Student: The target is a type II toxin-antitoxin system RelE/ParE family toxin, and its site mixes oily side chains with charges of both signs. How does an antibody Fv cover the former without stranding the latter away from water?

Target sequence: MTFAAKKSKIFNTAKKKRGKLSNKEILLLPVAIYINFCYICTMKEERKILFYKDYFISFYRSLDGGAQKKLDYVLGMLKIQERISEKFVKFIRDGIYEIRASYDGNIYRAFFIFDEGNIVMLFNGFQKKTQKTPESEINKALELKKEYYAGKK

Starting antibody: VH: QVQLVQSGGGVVQPRRSLRLSCAASGFTFSNNKMHWVRQAPGKGLEWVAVITANGSKKYYADSVKGRFTVSRDNSKNTLYLQMNSLRAEDTSVYYCARFNLGLRFLDQFLEDQDTWGQGTLVTVSS VL: QPVLTQPPSASGSPGQRVTISCSGSSSNIGSNPVNWYQQLPGTAPKLLIYSNNRRPSGVPDRFSGSKSGTSASLAISGLQSEDEAVYYCAAQDDSIPDSMVFGGGTKLTVL

This is the structural model for those sequences.
Amino acid sequence: MTFAAKKSKIFNTAKKKRGKLSNKEILLLPVAIYINFCYICTMKEERKILFYKDYFISFYRSLDGGAQKKLDYVLGMLKIQERISEKFVKFIRDGIYEIRASYDGNIYRAFFIFDEGNIVMLFNGFQKKTQKTPESEINKALELKKEYYAGKK
Amino acid sequence: QVQLVQSGGGVVQPRRSLRLSCAASGFTFSNNKMHWVRQAPGKGLEWVAVITANGSKKYYADSVKGRFTVSRDNSKNTLYLQMNSLRAEDTSVYYCARFNLGLRFLDQFLEDQDTWGQGTLVTVSS
Amino acid sequence: QPVLTQPPSASGSPGQRVTISCSGSSSNIGSNPVNWYQQLPGTAPKLLIYSNNRRPSGVPDRFSGSKSGTSASLAISGLQSEDEAVYYCAAQDDSIPDSMVFGGGTKLTVL
Repeated sequence: MTFAAKKSKIFNTAKKKRGKLSNKEILLLPVAIYINFCYICTMKEERKILFYKDYFISFYRSLDGGAQKKLDYVLGMLKIQERISEKFVKFIRDGIYEIRASYDGNIYRAFFIFDEGNIVMLFNGFQKKTQKTPESEINKALELKKEYYAGKK
Repeated sequence: QVQLVQSGGGVVQPRRSLRLSCAASGFTFSNNKMHWVRQAPGKGLEWVAVITANGSKKYYADSVKGRFTVSRDNSKNTLYLQMNSLRAEDTSVYYCARFNLGLRFLDQFLEDQDTWGQGTLVTVSS
Repeated sequence: QPVLTQPPSASGSPGQRVTISCSGSSSNIGSNPVNWYQQLPGTAPKLLIYSNNRRPSGVPDRFSGSKSGTSASLAISGLQSEDEAVYYCAAQDDSIPDSMVFGGGTKLTVL
């Protein structure tokens, strides 16, 4: 992710300078440097899309290209956008979020978490067959979250 | 080694049938959509068919729709193309293929390579 | 007829740069990533460029791709005699899920 790493470096530099600089020191910067510095320090870092084991990948690969393209749209939003409409991403509980997509009359869902380092960690996905999200799929996501943090080093 | 090894080609008379096979190894076959692509002698590539990883959906080029059927047996890591009502214009080298790279958002994270079989010649002639 | 339009031939001398164009529509190149395939005589096609401009491992950096709107381009710099092959652009088309559409192929001759 060369592009994401470049943006991350720029953002961290601006964050470090803001943390070191007093209000008086900021006022001493030339207008052109100040404008570029403020632009750099407000530049948003892209998120890293990661997959816990093969759960999401197996789900995604089981879908046709139309459904995959709808999921791609939401994954792209998660990569770049800080705030995303509840049409596409919804909080469920206990740090679990839900990707929401539909294609050709079928409803698709996938669970993920936000983790430190601008990480989006994807867990299980499924085709929703009823209007209510199955509790078993939410419980699966909670268990995968527990496994993820238990094995993290 | 990732491999697609094809069999089942040959010379056949018009309006007859032929079944092509494509045996996969070196990757998780059941996680991959599979394609058939053909190439008539001296001509370009023509996409023929696709089957989803679990076999639940199949799509065909208009030129073969209703005559050809793609199928798979994930327990045997094998892809099939049943070709019925064959015509002279179906004469081609037939390739099975896996197209993973560059098609979807996830391709940049998965690093699976595209893979083609060696090709199987089907000749439809009286 | 091929869905994507390529020139039927191209040529260049060793060391030169050659470009091969590929024209499609909003439902294929305009909405989907473009791949390029190289086919040497008597062999299966080989992936050369994916995701518009990325190279698989083992493909030299003198091969490059680009995409703009509904058109794509393959560029070959430092042309070599072994680059003599047929080159195909390809993309998915939204009209049929998971379908692939190919260009008619461009036969590159190295003079």

Tutor: Initially, heavy-chain Phe105, Leu106 and Phe109 in CDR-H3 cover hydrophobic target residues, while light-chain Ser31, Asn32 and Asp94 surround target Lys69. Numbering is sequential along each chain. Every structure here, and every verdict on whether binding rises, falls or holds, is computed rather than measured.

Student: Each candidate builds on the best design so far, the parent. Good or bad for binding: heavy-chain Arg104 to Ser, with light-chain Asn32 to Lys and Asp94 to Asn?

Tutor: Bad, by prediction, so the parent stays. Light-chain Asn32 and Asp94 normally give target Lys69 a hydrogen bond and a salt bridge, while heavy-chain Arg104 only grazes target Asp72. The candidate has no reliable pose, but removing an acid and adding a lysine near target Lys69 plausibly hurts.

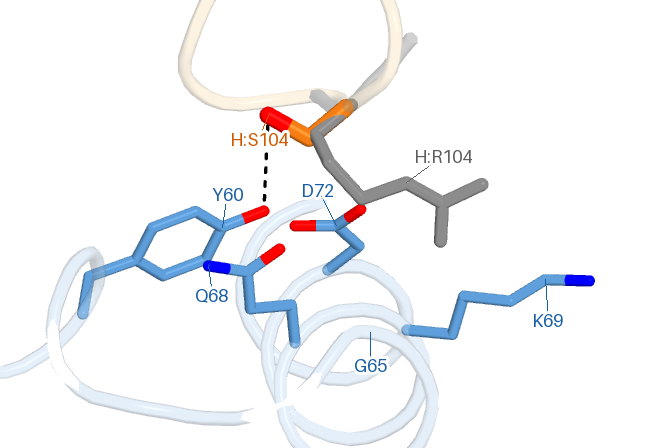
Heavy-chain Arg104 to Ser, with the old side chain gray, the new one orange, and target residues including Tyr60 and Asp72 blue. The close-ups each come from a single predicted structure, whose polar contacts are dashed; some don't hold up in repeat predictions, and the text doesn't count them.

Student: Is the light-chain Asp94 to Tyr variant a stronger binder?

Tutor: No, it is predicted to be far weaker and is dropped. Its placement is uncertain, but a bulky, neutral ring cannot replace the salt bridge to target Lys69, which may explain the loss.

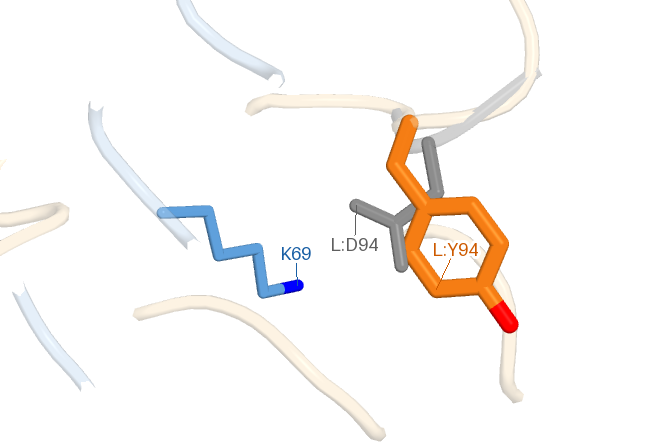
Light-chain Asp94 to Tyr, overlaid on the parent's pose beside target Lys69.

Student: Is binding lower or higher after light-chain Asp98 to Leu?

Tutor: Much lower in the prediction. The aspartate lies against target Asp64 and hydrogen-bonds to the backbone of target Gly65. No dependable pose emerges for leucine, but its side chain cannot make that bond, a likely cost. The aspartate stays.

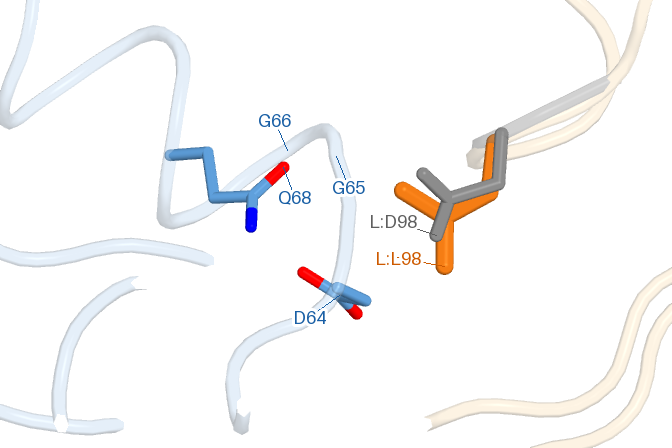
Light-chain Asp98 to Leu, overlaid on the parent's pose near target Asp64 and Gly65.

Student: Are heavy-chain Arg104 to Thr and Leu106 to Ile, with light-chain Asp98 to Asn, enhancing, neutral or detrimental?

Tutor: Detrimental to predicted affinity, so none is kept. The substitutions alter both the leucine that meets target Phe51, Phe56 and Tyr60 and the aspartate bonded to target Gly65. With no trustworthy pose, the cause remains open.

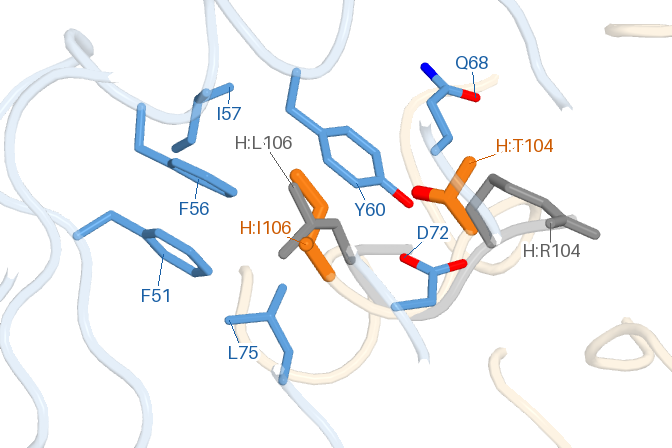
Heavy-chain Leu106 to Ile and Arg104 to Thr near target Phe51, Phe56, Tyr60 and Asp72.

Student: Good or bad for binding: heavy-chain Phe109 to Pro?

Tutor: Good, as modelled, and this becomes the parent. Proline gives up most of the ring's contact with target Phe51, and the interface shifts. Heavy-chain Asn31 and Ala53 reach target Ser62, and heavy-chain Asp107 meets target Lys48, while some packing against target Asp64 and Tyr60 disappears. Proline's restricted backbone may favor a better-seated loop.

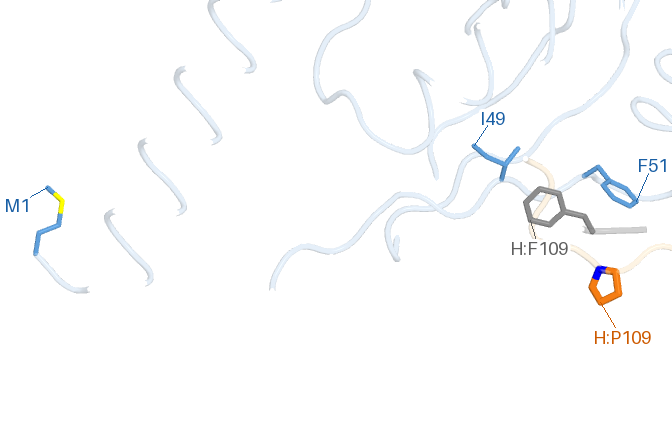
Heavy-chain Phe109 to Pro near target Ile49 and Phe51.

Student: Do heavy-chain Leu106 to Ala and Asp107 to Ser, with light-chain Asp94 to Asn, make a stronger binder?

Tutor: No, a far weaker one is expected, and the parent stands. Alanine still touches target Phe51 but no longer reaches Ile49. Serine preserves the hydrogen bonds to target Ile49's backbone, but removing the aspartates eliminates salt bridges to target Lys79 and Lys69. Any of these losses could contribute.

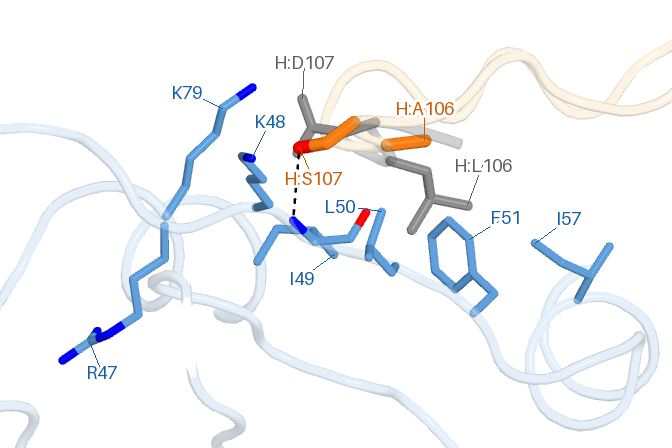
Heavy-chain Asp107 to Ser and Leu106 to Ala near target Ile49, Phe51 and Lys79.

Student: Is binding lower or higher after heavy-chain Arg104 to Pro and Leu106 to Ile, with light-chain Gln92 to Glu?

Tutor: Higher, by prediction, and all are carried forward. Proline rests against target Asp72, where arginine had no lasting contact, and isoleucine retains target Ile49 and Phe51. Glutamate finds no stable partner, and hydrogen bonds to target Leu63 and Tyr60 are lost. Loop stiffening may help, though no substitution earns the credit alone.

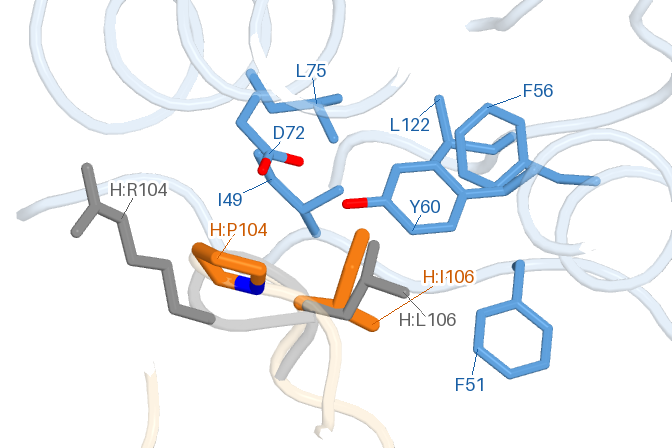
Heavy-chain Leu106 to Ile and Arg104 to Pro near target Ile49, Phe51 and Asp72.

Student: How would you classify heavy-chain Asn32 to His, Ile106 to Leu and Leu110 to Tyr?

Tutor: Strongly detrimental to computed affinity, so they are discarded. Histidine settles against target Arg61, leucine keeps target Ile49 and Phe51, and tyrosine extends beyond target Phe51 to Ile57 and Arg61. Heavy-chain Leu103 loses target Ile57, but the contacts do not explain so large a drop.

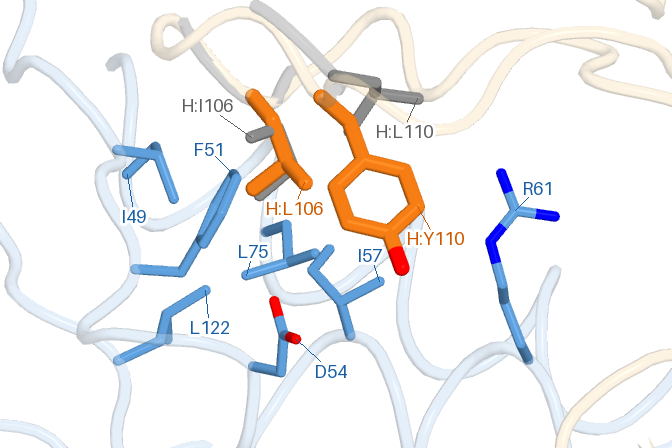
Heavy-chain Ile106 to Leu and Leu110 to Tyr near target Phe51, Ile57 and Arg61.

Student: Good or bad for binding: heavy-chain Thr52 to Pro, Leu103 to Thr and Pro104 to Gly?

Tutor: Bad, in the prediction, and the parent remains. Heavy-chain position 52 loses only a faint touch on target Asp64. The new threonine trades packing against target Ile57 for a hydrogen bond to Asp72, while glycine gives up proline's contact there. Despite new hydrogen bonds elsewhere, packing at target Ile49 and a salt bridge to target Arg61 go, perhaps because the loop loosens.

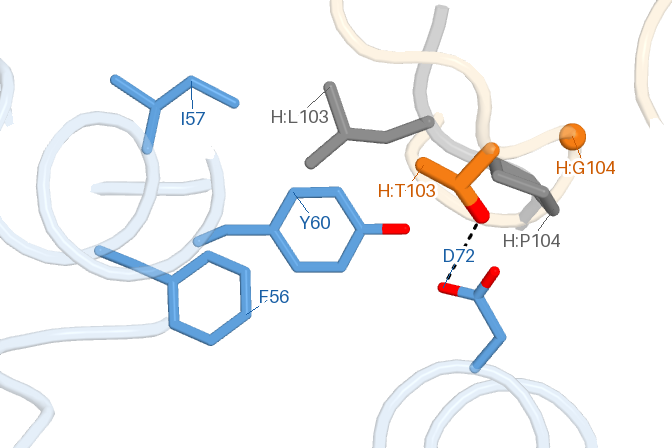
Heavy-chain Leu103 to Thr and Pro104 to Gly near target Ile57, Tyr60 and Asp72.

Student: Is the heavy-chain Glu111 to Asp variant a stronger binder?

Tutor: No, it is predicted to bind about as well. The charge is unchanged and neither side chain consistently reaches the target, so length probably matters little. Glutamate stays.

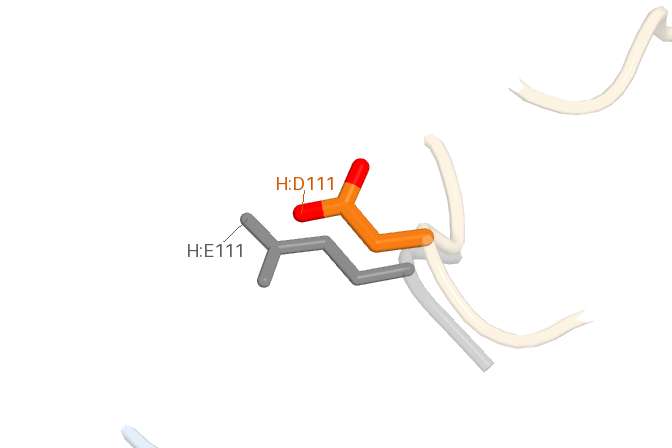
Heavy-chain Glu111 to Asp, with no target residue near enough to draw.

Student: Is binding lower or higher after heavy-chain Pro104 to Phe?

Tutor: Lower, as computed, so proline stays. The contact with target Asp72 vanishes, as does the backbone hydrogen bond from light-chain Ser31 to target Lys69. This lone substitution suggests that proline's compact, constrained shape matters more than hydrophobic bulk.

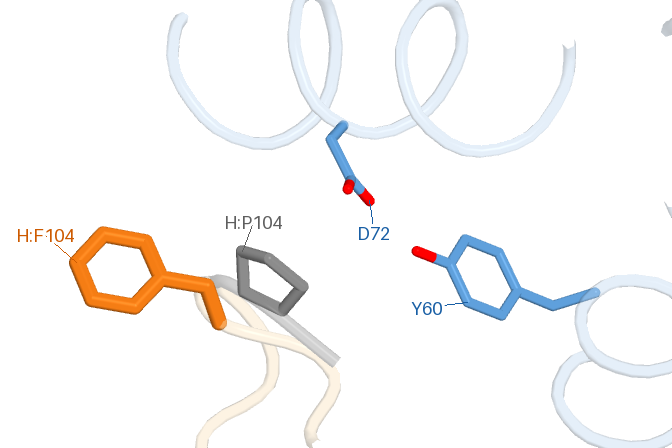
Heavy-chain Pro104 to Phe near target Tyr60 and Asp72.

Student: Enhancing, neutral or detrimental: heavy-chain Leu103 to Pro and Asp107 to Ser, with light-chain Ser31 to Tyr?

Tutor: Detrimental to modelled affinity, leaving the parent unchanged. Proline keeps target Ile57 and Tyr60 and adds Leu75. However, serine forfeits the salt bridge to target Lys79, and the backbone hydrogen bond to target Lys69 goes when tyrosine arrives. Those polar losses may outweigh the added packing.

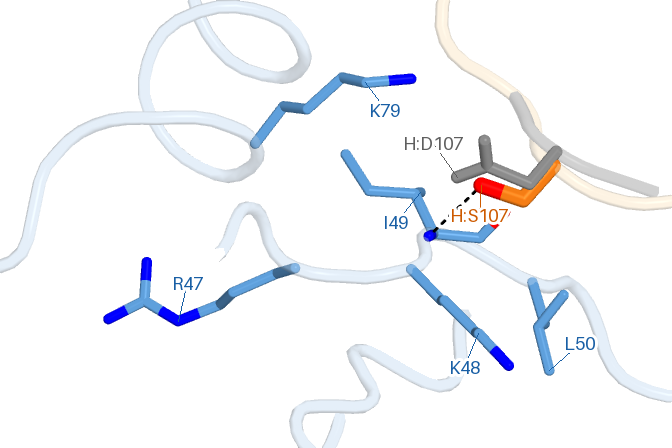
Heavy-chain Asp107 to Ser near target Lys48, Ile49 and Lys79.

Student: Good or bad for binding: heavy-chain Asn100 to Leu and Gln113 to Val, with light-chain Glu92 to Arg?

Tutor: Good, by prediction, making this the parent. The old residues hardly engage the target. Now leucine lies against target Tyr60, valine's backbone hydrogen-bonds to target Arg61, and arginine hydrogen-bonds to target Gln68 and forms a salt bridge with Asp72. Better charge matching and ring burial plausibly outweigh a lost contact with target Ile57 and a lost salt bridge to Arg61.

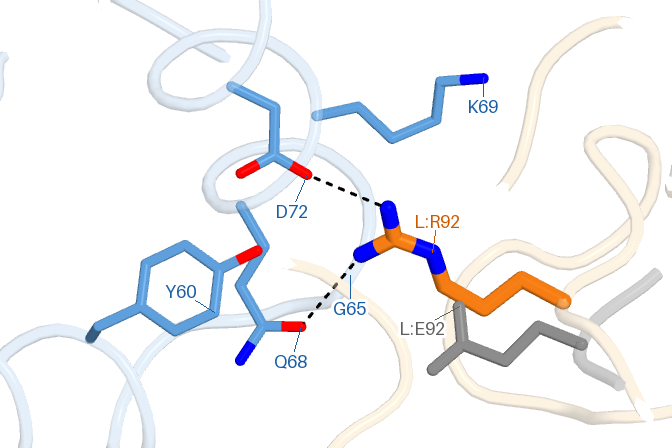
Light-chain Glu92 to Arg near target Gln68, Lys69 and Asp72.

Student: Do heavy-chain Phe99 to Ser and Leu103 to Asn, with light-chain Asp94 to Glu, make a stronger binder?

Tutor: No, predicted binding is far weaker, and none is retained. Asparagine still hydrogen-bonds to target Tyr60 and Asp72. Glutamate keeps the salt bridge to target Lys69 but loses aspartate's close packing, and heavy-chain Pro104 and Ile106 lose target Asp72 and Ile49, respectively. The phenylalanine only brushes target Arg61, though it might support the loop. These effects cannot be separated.

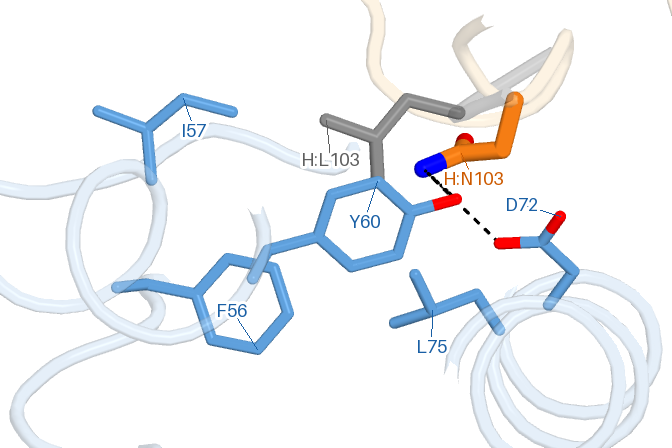
Heavy-chain Leu103 to Asn near target Tyr60 and Asp72.

Student: Is binding lower or higher after heavy-chain Asp112 to Ser?

Tutor: Neither; the prediction is essentially the same, and aspartate stays. Both residues hydrogen-bond to target Arg61 through their backbone, which probably explains the tolerance.

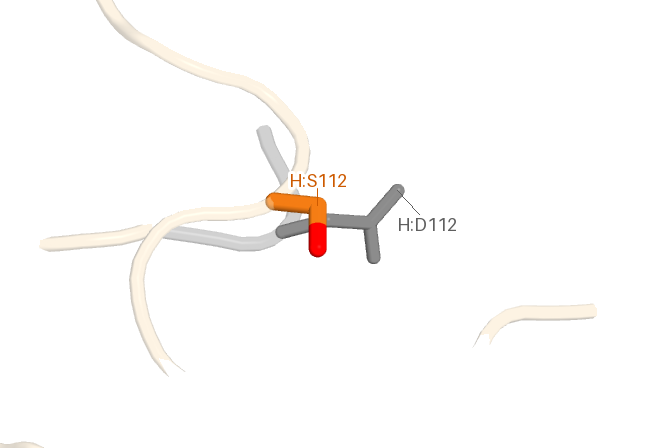
Heavy-chain Asp112 to Ser, with no target residue near enough to draw.

Student: How would you classify heavy-chain Val113 to Gln?

Tutor: Neutral for predicted affinity, so valine stays. The backbone bond to target Arg61 survives, and extra contacts elsewhere with target Arg61 and Leu50 bring no clear benefit. This reversal suggests the earlier gain comes from heavy-chain Leu100, light-chain Arg92 or both.

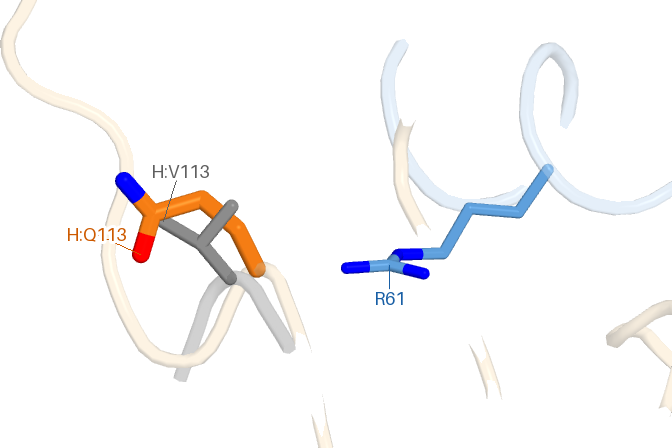
Heavy-chain Val113 to Gln beside target Arg61.

Student: Good or bad for binding: heavy-chain Leu100 to Ala, with light-chain Pro97 to Ala and Asp98 to Arg?

Tutor: Very bad, as modelled, so the parent holds. The alanines lose contact with target Tyr60 and Gly65, respectively. Arginine removes a like-charge pairing with target Asp64 and hydrogen-bonds to target Tyr103, but sacrifices the bond to target Gly65's backbone. Heavy-chain Leu103 also loses its backbone bonds to the target. Improved charge matching apparently cannot cover these losses.

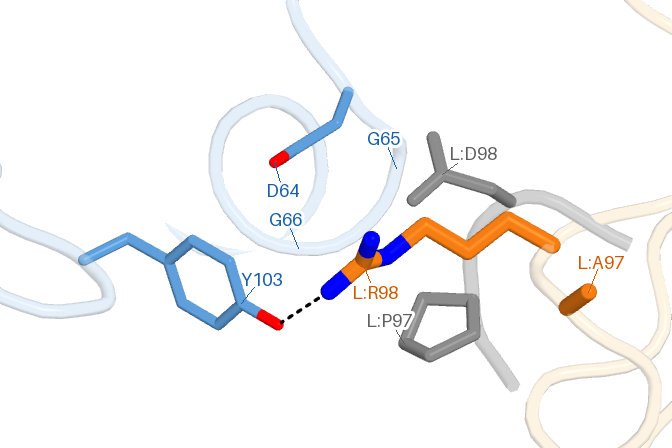
Light-chain Asp98 to Arg and Pro97 to Ala near target Asp64, Gly65 and Tyr103.

Student: Which design comes out best overall?

Tutor: The current parent, predicted to bind far better than the start, with a confidently modelled interface. It carries heavy-chain Asn100 to Leu, Arg104 to Pro, Leu106 to Ile, Phe109 to Pro and Gln113 to Val, plus light-chain Gln92 to Arg.

Its sequence: VH: QVQLVQSGGGVVQPRRSLRLSCAASGFTFSNNKMHWVRQAPGKGLEWVAVITANGSKKYYADSVKGRFTVSRDNSKNTLYLQMNSLRAEDTSVYYCARFLLGLPFIDQPLEDVDTWGQGTLVTVSS VL: QPVLTQPPSASGSPGQRVTISCSGSSSNIGSNPVNWYQQLPGTAPKLLIYSNNRRPSGVPDRFSGSKSGTSASLAISGLQSEDEAVYYCAARDDSIPDSMVFGGGTKLTVL

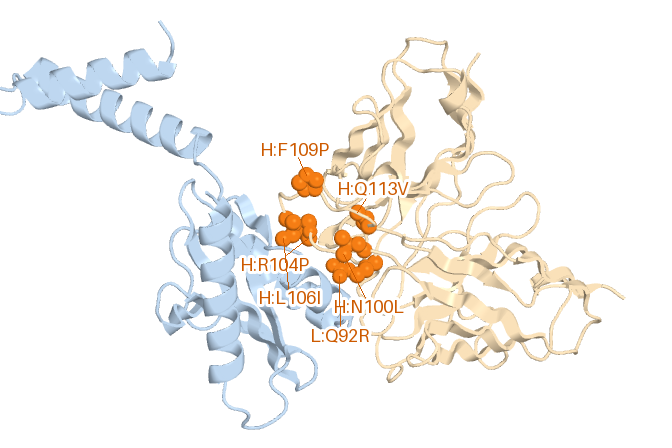
The final complex, with the target pale blue, the binder pale orange and side chains that differ from the start as orange spheres.

Student: So what does this target want from a binder?

Tutor: The predictions favor a constrained, hydrophobic CDR-H3 bordered by well-placed charges. On the heavy chain, that means prolines at 104 and 109, Leu100 and Leu103 against target Tyr60, Phe105 against target Leu75 and Gly76, and Ile106 against target Ile49 and Phe51. Heavy-chain Asp107 pairs with target Lys79 while bonding to the backbone of target Ile49.

On the light chain, they favor Asp94 for target Lys69, Asp98 for the backbone of target Gly65, and Arg92 for target Gln68 and Asp72. Single substitutions support the heavy-chain prolines and light-chain aspartates; the rest relies on contacts and grouped changes.

Heavy-chain positions 111 to 113 tolerate the substitutions tried. The predictions argue against replacing the anchoring aspartates, shrinking the hydrophobic side chains on the target, or assuming that added contacts mean tighter binding.